# Antibody Fv variants against a Chloroflexota acyl carrier protein

Target, acyl carrier protein from Chloroflexota: MSTLDELKKILARVSRHSEQDIAPETALKDLKIDSLHWVQIIVAVESTFDIEIDIDRMREFVTVGDFLNHIDELVGALDDT

Starting Fv, with heavy (HC) and light (LC) chains each numbered sequentially: VH: EVQLVQSGAEVKKPGESLKISCKGSGYNFRGRSIGWVRQMPGKGLEWMGIIYPVDSVIRYSPSFQGQVTISADKSITTAYLQWSSLKASDTAMYYCARLLLSRGRMYWGQGTLVTVSS VL: DIVMTQTPLSSPVTLGQPASISCRSSQSLLSFLGKYELSWLQQRPGQPPRLLIYDASNRASGVPDRFSGSGAGTDFTLKISRVEAEDVGVYYCMQHVQEPYTFGGGTKVEIK

Co-folded model of the target and the binder:
Amino acid sequence: MSTLDELKKILARVSRHSEQDIAPETALKDLKIDSLHWVQIIVAVESTFDIEIDIDRMREFVTVGDFLNHIDELVGALDDT
Amino acid sequence: EVQLVQSGAEVKKPGESLKISCKGSGYNFRGRSIGWVRQMPGKGLEWMGIIYPVDSVIRYSPSFQGQVTISADKSITTAYLQWSSLKASDTAMYYCARLLLSRGRMYWGQGTLVTVSS
Amino acid sequence: DIVMTQTPLSSPVTLGQPASISCRSSQSLLSFLGKYELSWLQQRPGQPPRLLIYDASNRASGVPDRFSGSGAGTDFTLKISRVEAEDVGVYYCMQHVQEPYTFGGGTKVEIK
């Protein structure tokens, strides 16, 4: 299962969108995510990928692809250890 | 256990270059940022800037932009703070810090005292 | 940049008496996660800072319950209910809602 596939499942479940409607170019603001849902998404992503997200970096994310790239970088850092 | 170990105290003259280090150990590479904090003698804490080793993004506080260079080596466990030409006003204690504040954790190096005098 | 204004600058206190430290920010510290990203740090003489309070009101691990944080928006308070000798040092508020992170000017707590 790709990182994108897993991220799309999490975003779709929490935001009530179809996975097919979520792509790397999808704007995060278009998912209508409020603060409670963000907390749920962060917890789910951290648990799924066994990572700690840089919350201060998340403020800069515009698209799903930005989020995906950050996850991929963190997962890649695990492999270096 | 997370440890941040800084390089030793430095005594320098104005105009000299300097690079101090902060070596992290005891943690994985899960988005670990390293920040630098200056404390001038008898003064408060000043945020200098931060590096995100995972993608080498560097952000400086405006008053330090162009005054110092923050970097990390390819191992992402060692961060550096560097001056090309020291001034007497650079005399201070310099801390590196790893901040996990949303997790209620904070790790600080022991500090590097830099003294710049004629 | 978010300006952090801390009062008082110095707080001489009789042992066992309360101390209260105020921190005001130039803008709201509310994050997209619905939390105030305001921390309180303690720096004992000759030591690096250590975390006392995170998210405005949560005590860090190992911090005695005589330390409490409160506040919202732009106004925050650290209280020490009964000052002990080990509480001597300088206290800083710090925001991390946006970079660059910024500190208050510090409050020196000392025993008179």

All structures and binding outcomes here are computed predictions, not measurements.

## Trial 1: LC L33→V

LC L33, in CDR-L1, rests against a hydrophobic patch formed by target W38, V39, I42 and I55. With valine here, the binder is predicted to bind less avidly than the starting design, which remains the incumbent. The variant cannot be placed reliably on the target. Valine is shorter than leucine and may cover the patch less well in this background.

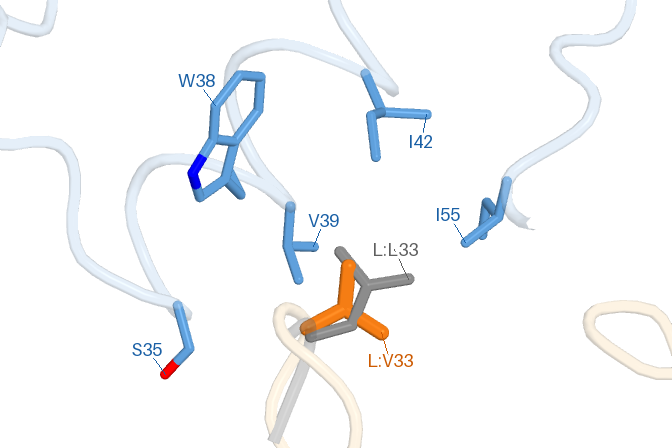
LC L33→V beside target W38, V39, I42 and I55, with the old side chain gray, the new one orange and target residues blue. Each close-up shows one of several predicted models, with close polar atoms joined by dashes; only those that persist from model to model count as bonds in the text.

## Trial 2: HC G31→V

HC G31, in CDR-H1, only grazes target D54 and L74. Should it become valine, recognition is expected to improve, and the mutation joins the incumbent. The valine makes no persistent contact with the target, so contacts do not explain the gain. Replacing a flexible glycine may help the loop hold its shape.

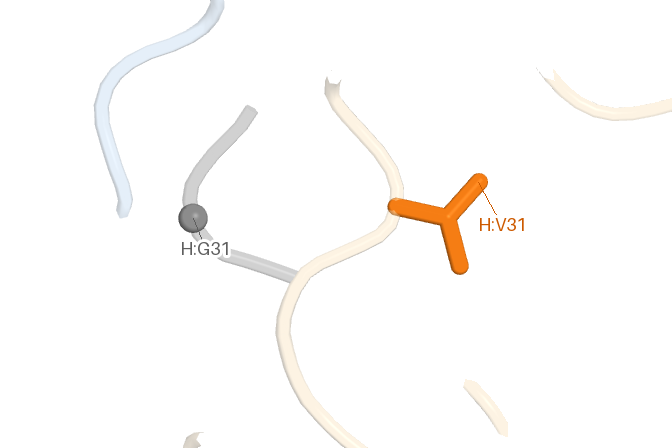
HC G31→V, with the old binder laid onto the new pose and no target residue near enough to draw.

## Trial 3: HC R32→Y

HC R32, in CDR-H1, forms a salt bridge with target E52 in the starting design but has no stable partner in the incumbent. The tyrosine variant is predicted to bind more avidly and becomes the incumbent. HC Y32 lies against target E52 and hydrogen-bonds to it. A rigid ring may present its donor more consistently than a flexible arginine does.

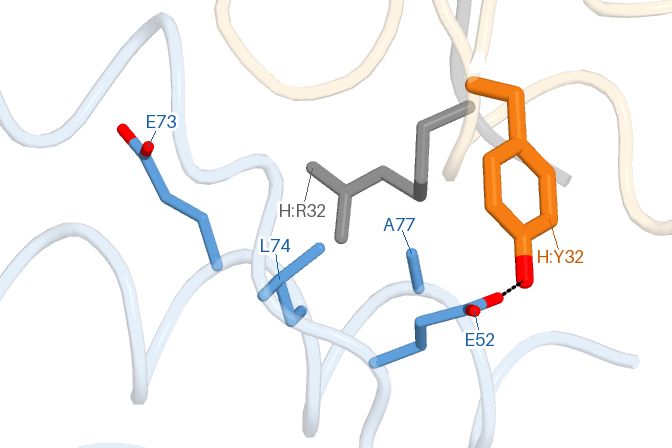
HC R32→Y with target E52, E73, L74 and A77.

## Trial 4: HC D55→N and LC E37→Y

HC D55, in CDR-H2, forms a salt bridge with target R57, and LC E37, in CDR-L1, forms one with target R59. Each also lies near a target acid, E73 and D56 respectively. The binder with both mutations is expected to bind far less avidly, so neither is kept.

HC N55 merely brushes target R57 and E73, as LC Y37 does target I55. Elsewhere, packing against target I55 passes from LC L33 to HC R103, and a hydrogen bond to target D56 passes from LC Y101 to HC S102. Losing the salt bridges probably outweighs any relief from repulsion, though neither mutation can be blamed individually.

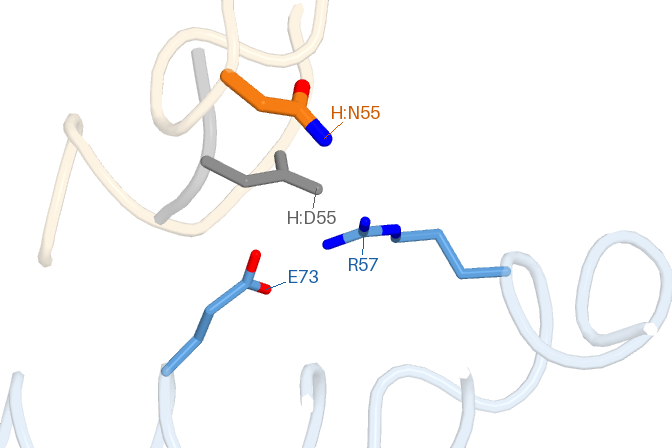
HC D55→N with target R57 and E73.

## Trial 5: HC N28→K

HC N28, in CDR-H1, hydrogen-bonds to the backbone of target A77. If lysine replaces it, predicted recognition is essentially unaltered, and the incumbent stands. The lysine bonds to the backbone of target L78 and leans on that residue, while HC V31 gains contact with target A77 and HC L100 with target D54. The exchange appears roughly even.

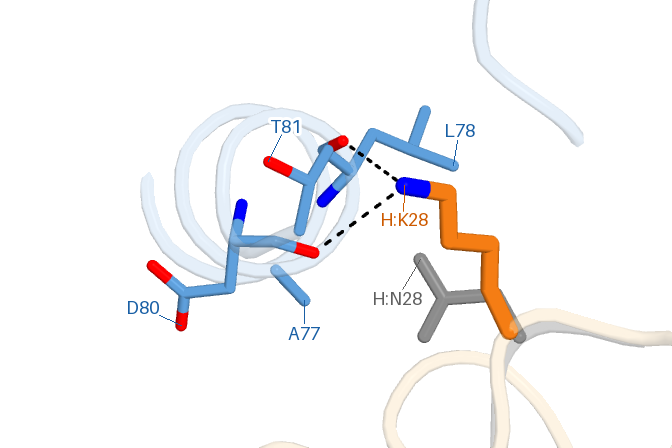
HC N28→K with target A77, L78, D80 and T81.

## Trial 6: LC E99→Y

LC E99, in CDR-L3, sits close to the like charge of target E60. The tyrosine variant is computed to bind less avidly than the incumbent and is dropped. Its ring makes only glancing contact with target D56. Removing a repulsion would ordinarily help, and the contacts leave this loss unexplained.

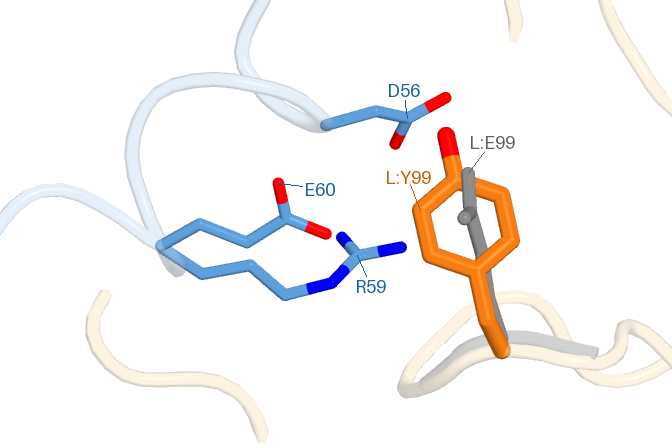
LC E99→Y with target D56, R59 and E60.

## Trial 7: LC L33→P

In the incumbent, LC L33 touches target W38, I42 and I55. The binder with proline here is predicted to bind far less avidly, so leucine stays. No dependable bound arrangement emerges. Proline restricts the backbone and lacks an amide hydrogen, so it may distort CDR-L1 where the loop meets the hydrophobic patch.

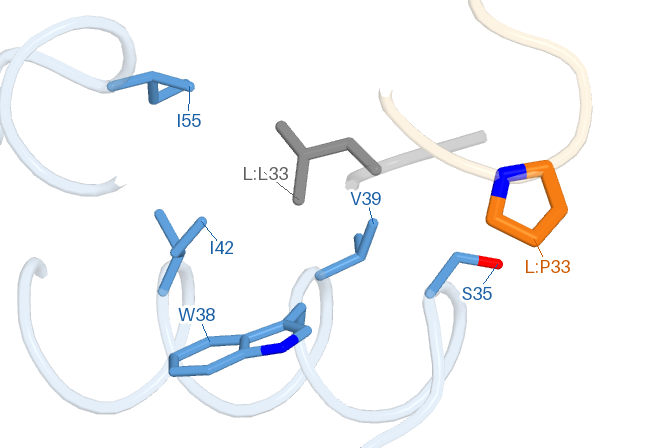
LC L33→P, laid onto the earlier design's pose, with target W38, V39, I42 and I55.

## Trial 8: HC S102→Y and LC L33→N

HC S102, in CDR-H3, sits against target I55, while LC L33 meets target W38, I42 and I55. Should both mutations be made, recognition is expected to deteriorate sharply, and the incumbent is retained. The modelled complex is too uncertain to assign contacts. Tyrosine could crowd a small site and asparagine could be too polar for the patch, but this trial cannot separate their effects.

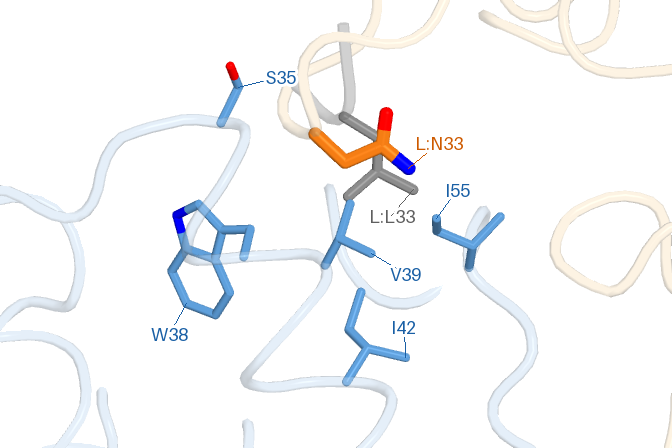
LC L33→N with target S35, W38, V39, I42 and I55.

## Trial 9: HC Y52→S

HC Y52, in CDR-H2, lies against target R57. The serine variant is predicted to bind far less avidly than the incumbent and is set aside. Its position on the target is unresolved. An aromatic ring offers arginine a broad, electron-rich surface, which a small serine probably cannot replace.

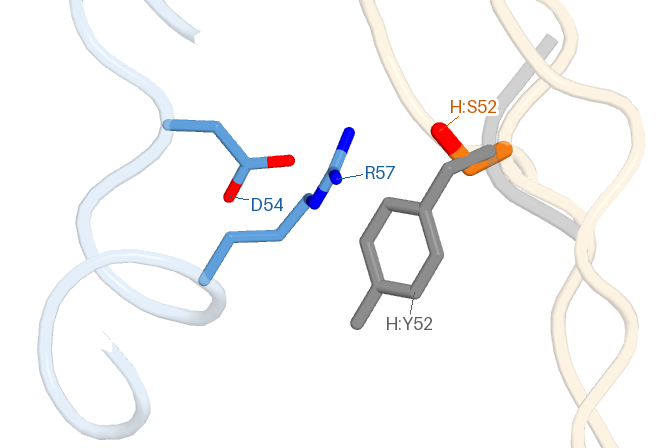
HC Y52→S with target D54 and R57.

## Trial 10: HC D55→E

HC D55 pairs with target R57 while lying near target E73. The binder with glutamate here is expected to bind less avidly, so aspartate stays. HC E55 hydrogen-bonds to target H70 and no longer bridges to target R57. Charge alone seems insufficient, as the extra methylene probably carries the carboxylate away from its partner.

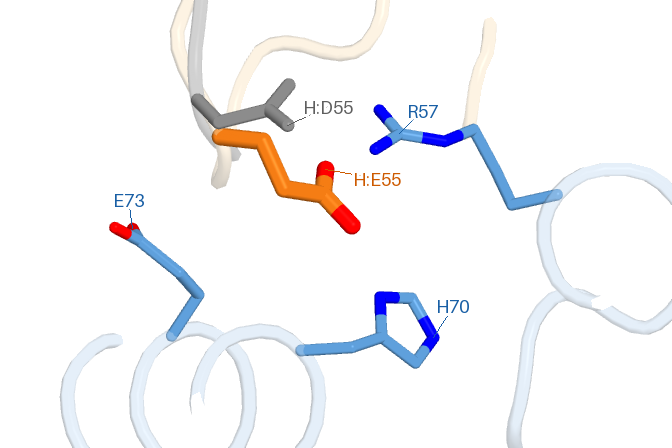
HC D55→E with target R57, H70 and E73.

## Trial 11: HC Y32→H

HC Y32 meets target E52 through packing and a hydrogen bond. If it becomes histidine, predicted recognition continues about as before, and the incumbent keeps tyrosine. Histidine only just reaches target E52. The contacts do not explain the tie, which hints that a ring at this position matters more than the hydrogen bond.

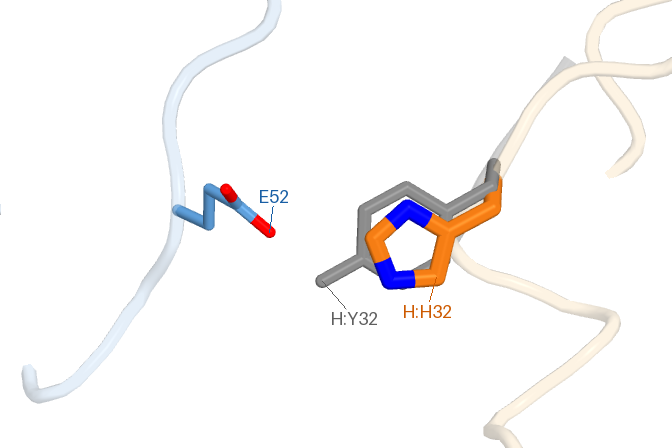
HC Y32→H with target E52.

## Trial 12: HC V54→I and HC R103→K

HC V54, in CDR-H2, rests on target E73. HC R103, in CDR-H3, forms salt bridges with target E46 and E52, lies against the latter and hydrogen-bonds to the backbone of target I53. The double variant is predicted to bind more avidly and becomes the incumbent.

HC I54 still meets target E73, while HC K103 keeps only the bridge to target E46. HC L100 gains packing with target D54, and HC Y32 loses its packing with target E52. Isoleucine may fill its site better, or lysine may let CDR-H3 settle differently, but neither is tested alone.

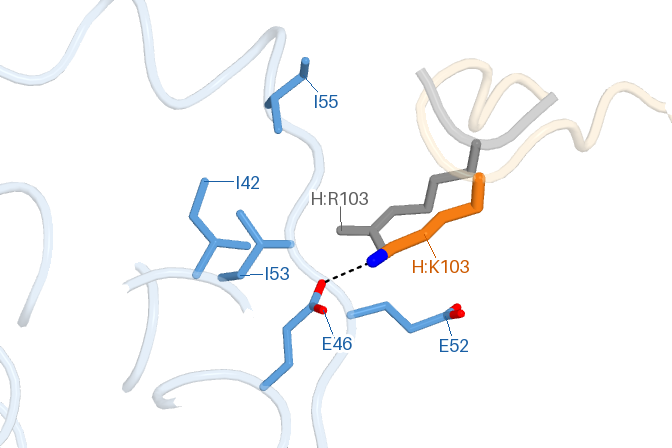
HC R103→K with target I42, E46, E52, I53 and I55.

## Trial 13: LC G34→S

LC G34, in CDR-L1, lightly touches target S35. The binder with serine here is expected to bind about as avidly as the incumbent, so glycine stays. The serine adds a hydrogen bond to target S35. That bond may do little more than replace the ones both residues make with water.

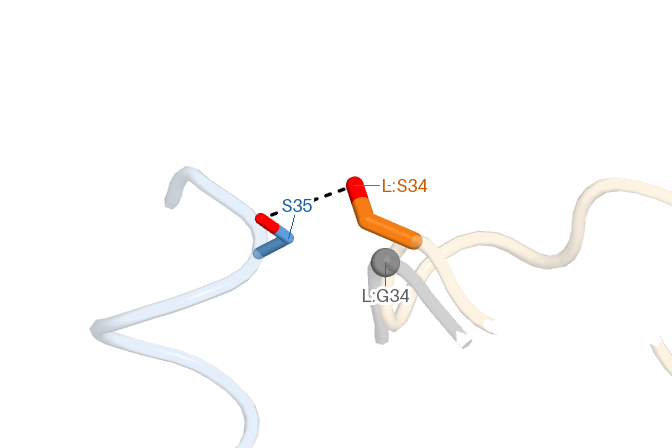
LC G34→S with target S35.

## Trial 14: LC F32→S

LC F32, in CDR-L1, nestles among target W38, I55, M58 and R59. Should serine take its place, recognition is predicted to deteriorate greatly, and the mutation is dropped. The serine only skims target S35. Losing the ring probably leaves a largely nonpolar surface uncovered.

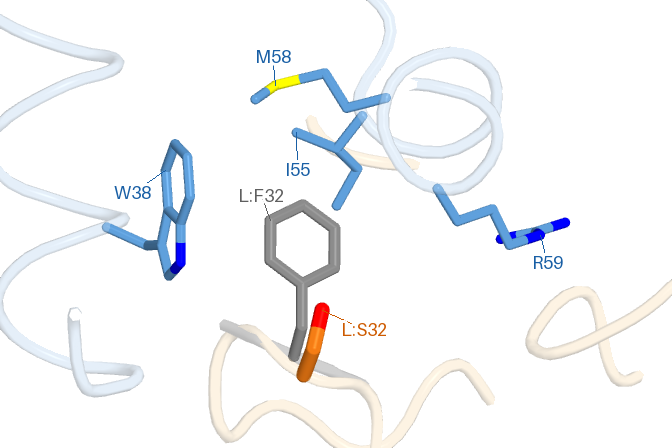
LC F32→S with target W38, I55, M58 and R59.

## Trial 15: HC D55→Y

HC D55 still forms its salt bridge with target R57, near target E73. The tyrosine variant is computed to bind far less avidly, leaving the incumbent unchanged. Modelling yields no trustworthy placement. Tyrosine is bulky and uncharged, so the result fits a need for a short acid here.

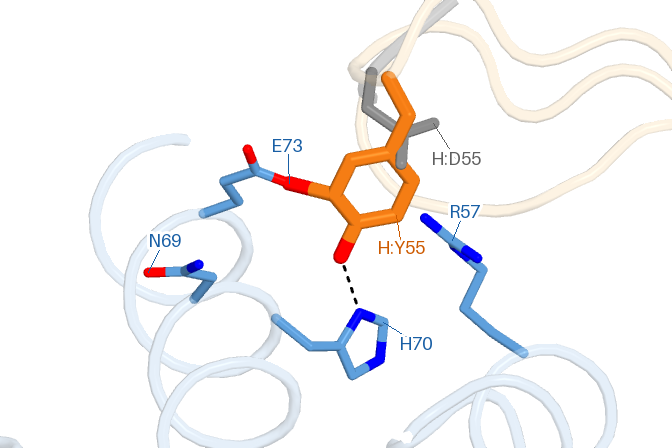
HC D55→Y with target R57, N69, H70 and E73.

## Trial 16: LC L33→V

LC L33 contacts target W38, V39, I42 and I55, as in trial 1, but the incumbent now carries four HC mutations. With valine in this background, the binder is predicted to bind more avidly, and it becomes the incumbent.

LC V33 retains contact only with target I55, so contacts do not account for the gain. The reversal from trial 1 suggests that the HC mutations change how the Fv sits, allowing a compact hydrophobic side chain to fit better.

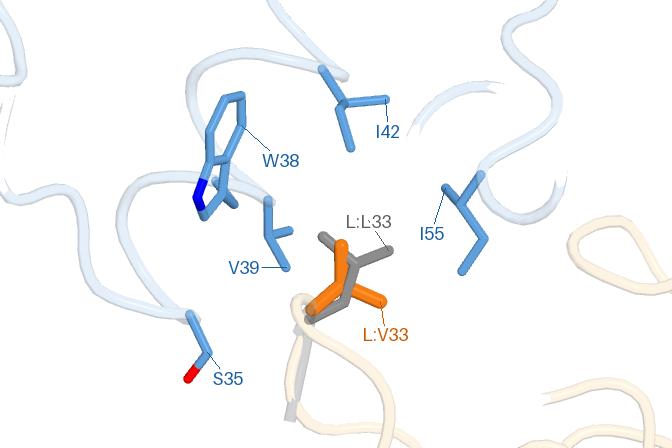
LC L33→V with target S35, W38, V39, I42 and I55.

## The design with HC G31→V, R32→Y, V54→I, R103→K and LC L33→V

This incumbent is the best design overall. It is predicted to bind far better than the starting Fv, and its interface is modelled with confidence.

Final Fv: VH: EVQLVQSGAEVKKPGESLKISCKGSGYNFRVYSIGWVRQMPGKGLEWMGIIYPIDSVIRYSPSFQGQVTISADKSITTAYLQWSSLKASDTAMYYCARLLLSKGRMYWGQGTLVTVSS VL: DIVMTQTPLSSPVTLGQPASISCRSSQSLLSFVGKYELSWLQQRPGQPPRLLIYDASNRASGVPDRFSGSGAGTDFTLKISRVEAEDVGVYYCMQHVQEPYTFGGGTKVEIK

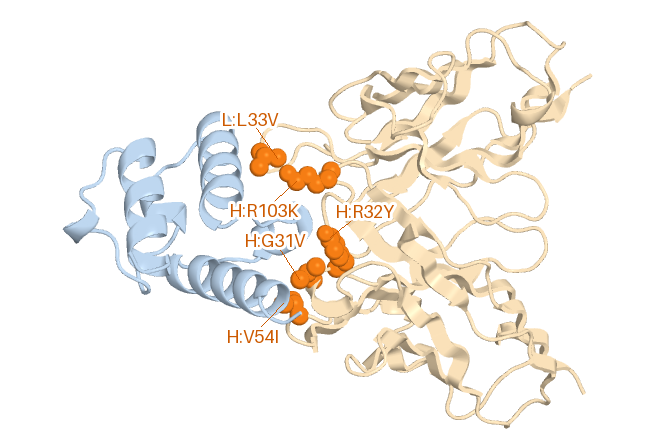
The final complex, with the target pale blue, the binder pale orange and side chains that differ from the start as orange spheres.

The predictions favor nonpolar cover for the patch around target W38, I55 and M58. That means a large aromatic at LC 32 and an aliphatic residue at LC 33, where the choice between leucine and valine depends on the rest of the Fv.

Around that patch, they favor well-placed opposite charges. Target R57 is best met by the short acid HC D55 and the ring of HC Y52. In the final model, LC E37 pairs with target R59, while HC R30, R59, K103 and R105 pair with target D80, E60, E46 and E52 respectively, although none of these pairs is tested in isolation.

In CDR-H1, they favor valine over glycine at HC 31, which ends up against target L74 and L78, and tyrosine or histidine at HC 32, beside target E52. HC I54 and K103 are supported only as a pair. Lysine at HC 28 and serine at LC 34 are tolerated without clear benefit.

The predictions disfavor shrinking LC F32 or HC Y52 to serine, putting proline at LC 33, and lengthening or replacing the acid at HC 55. They also caution against removing an acid merely because it lies near another, since both HC D55 and LC E99 outperform the replacements tried.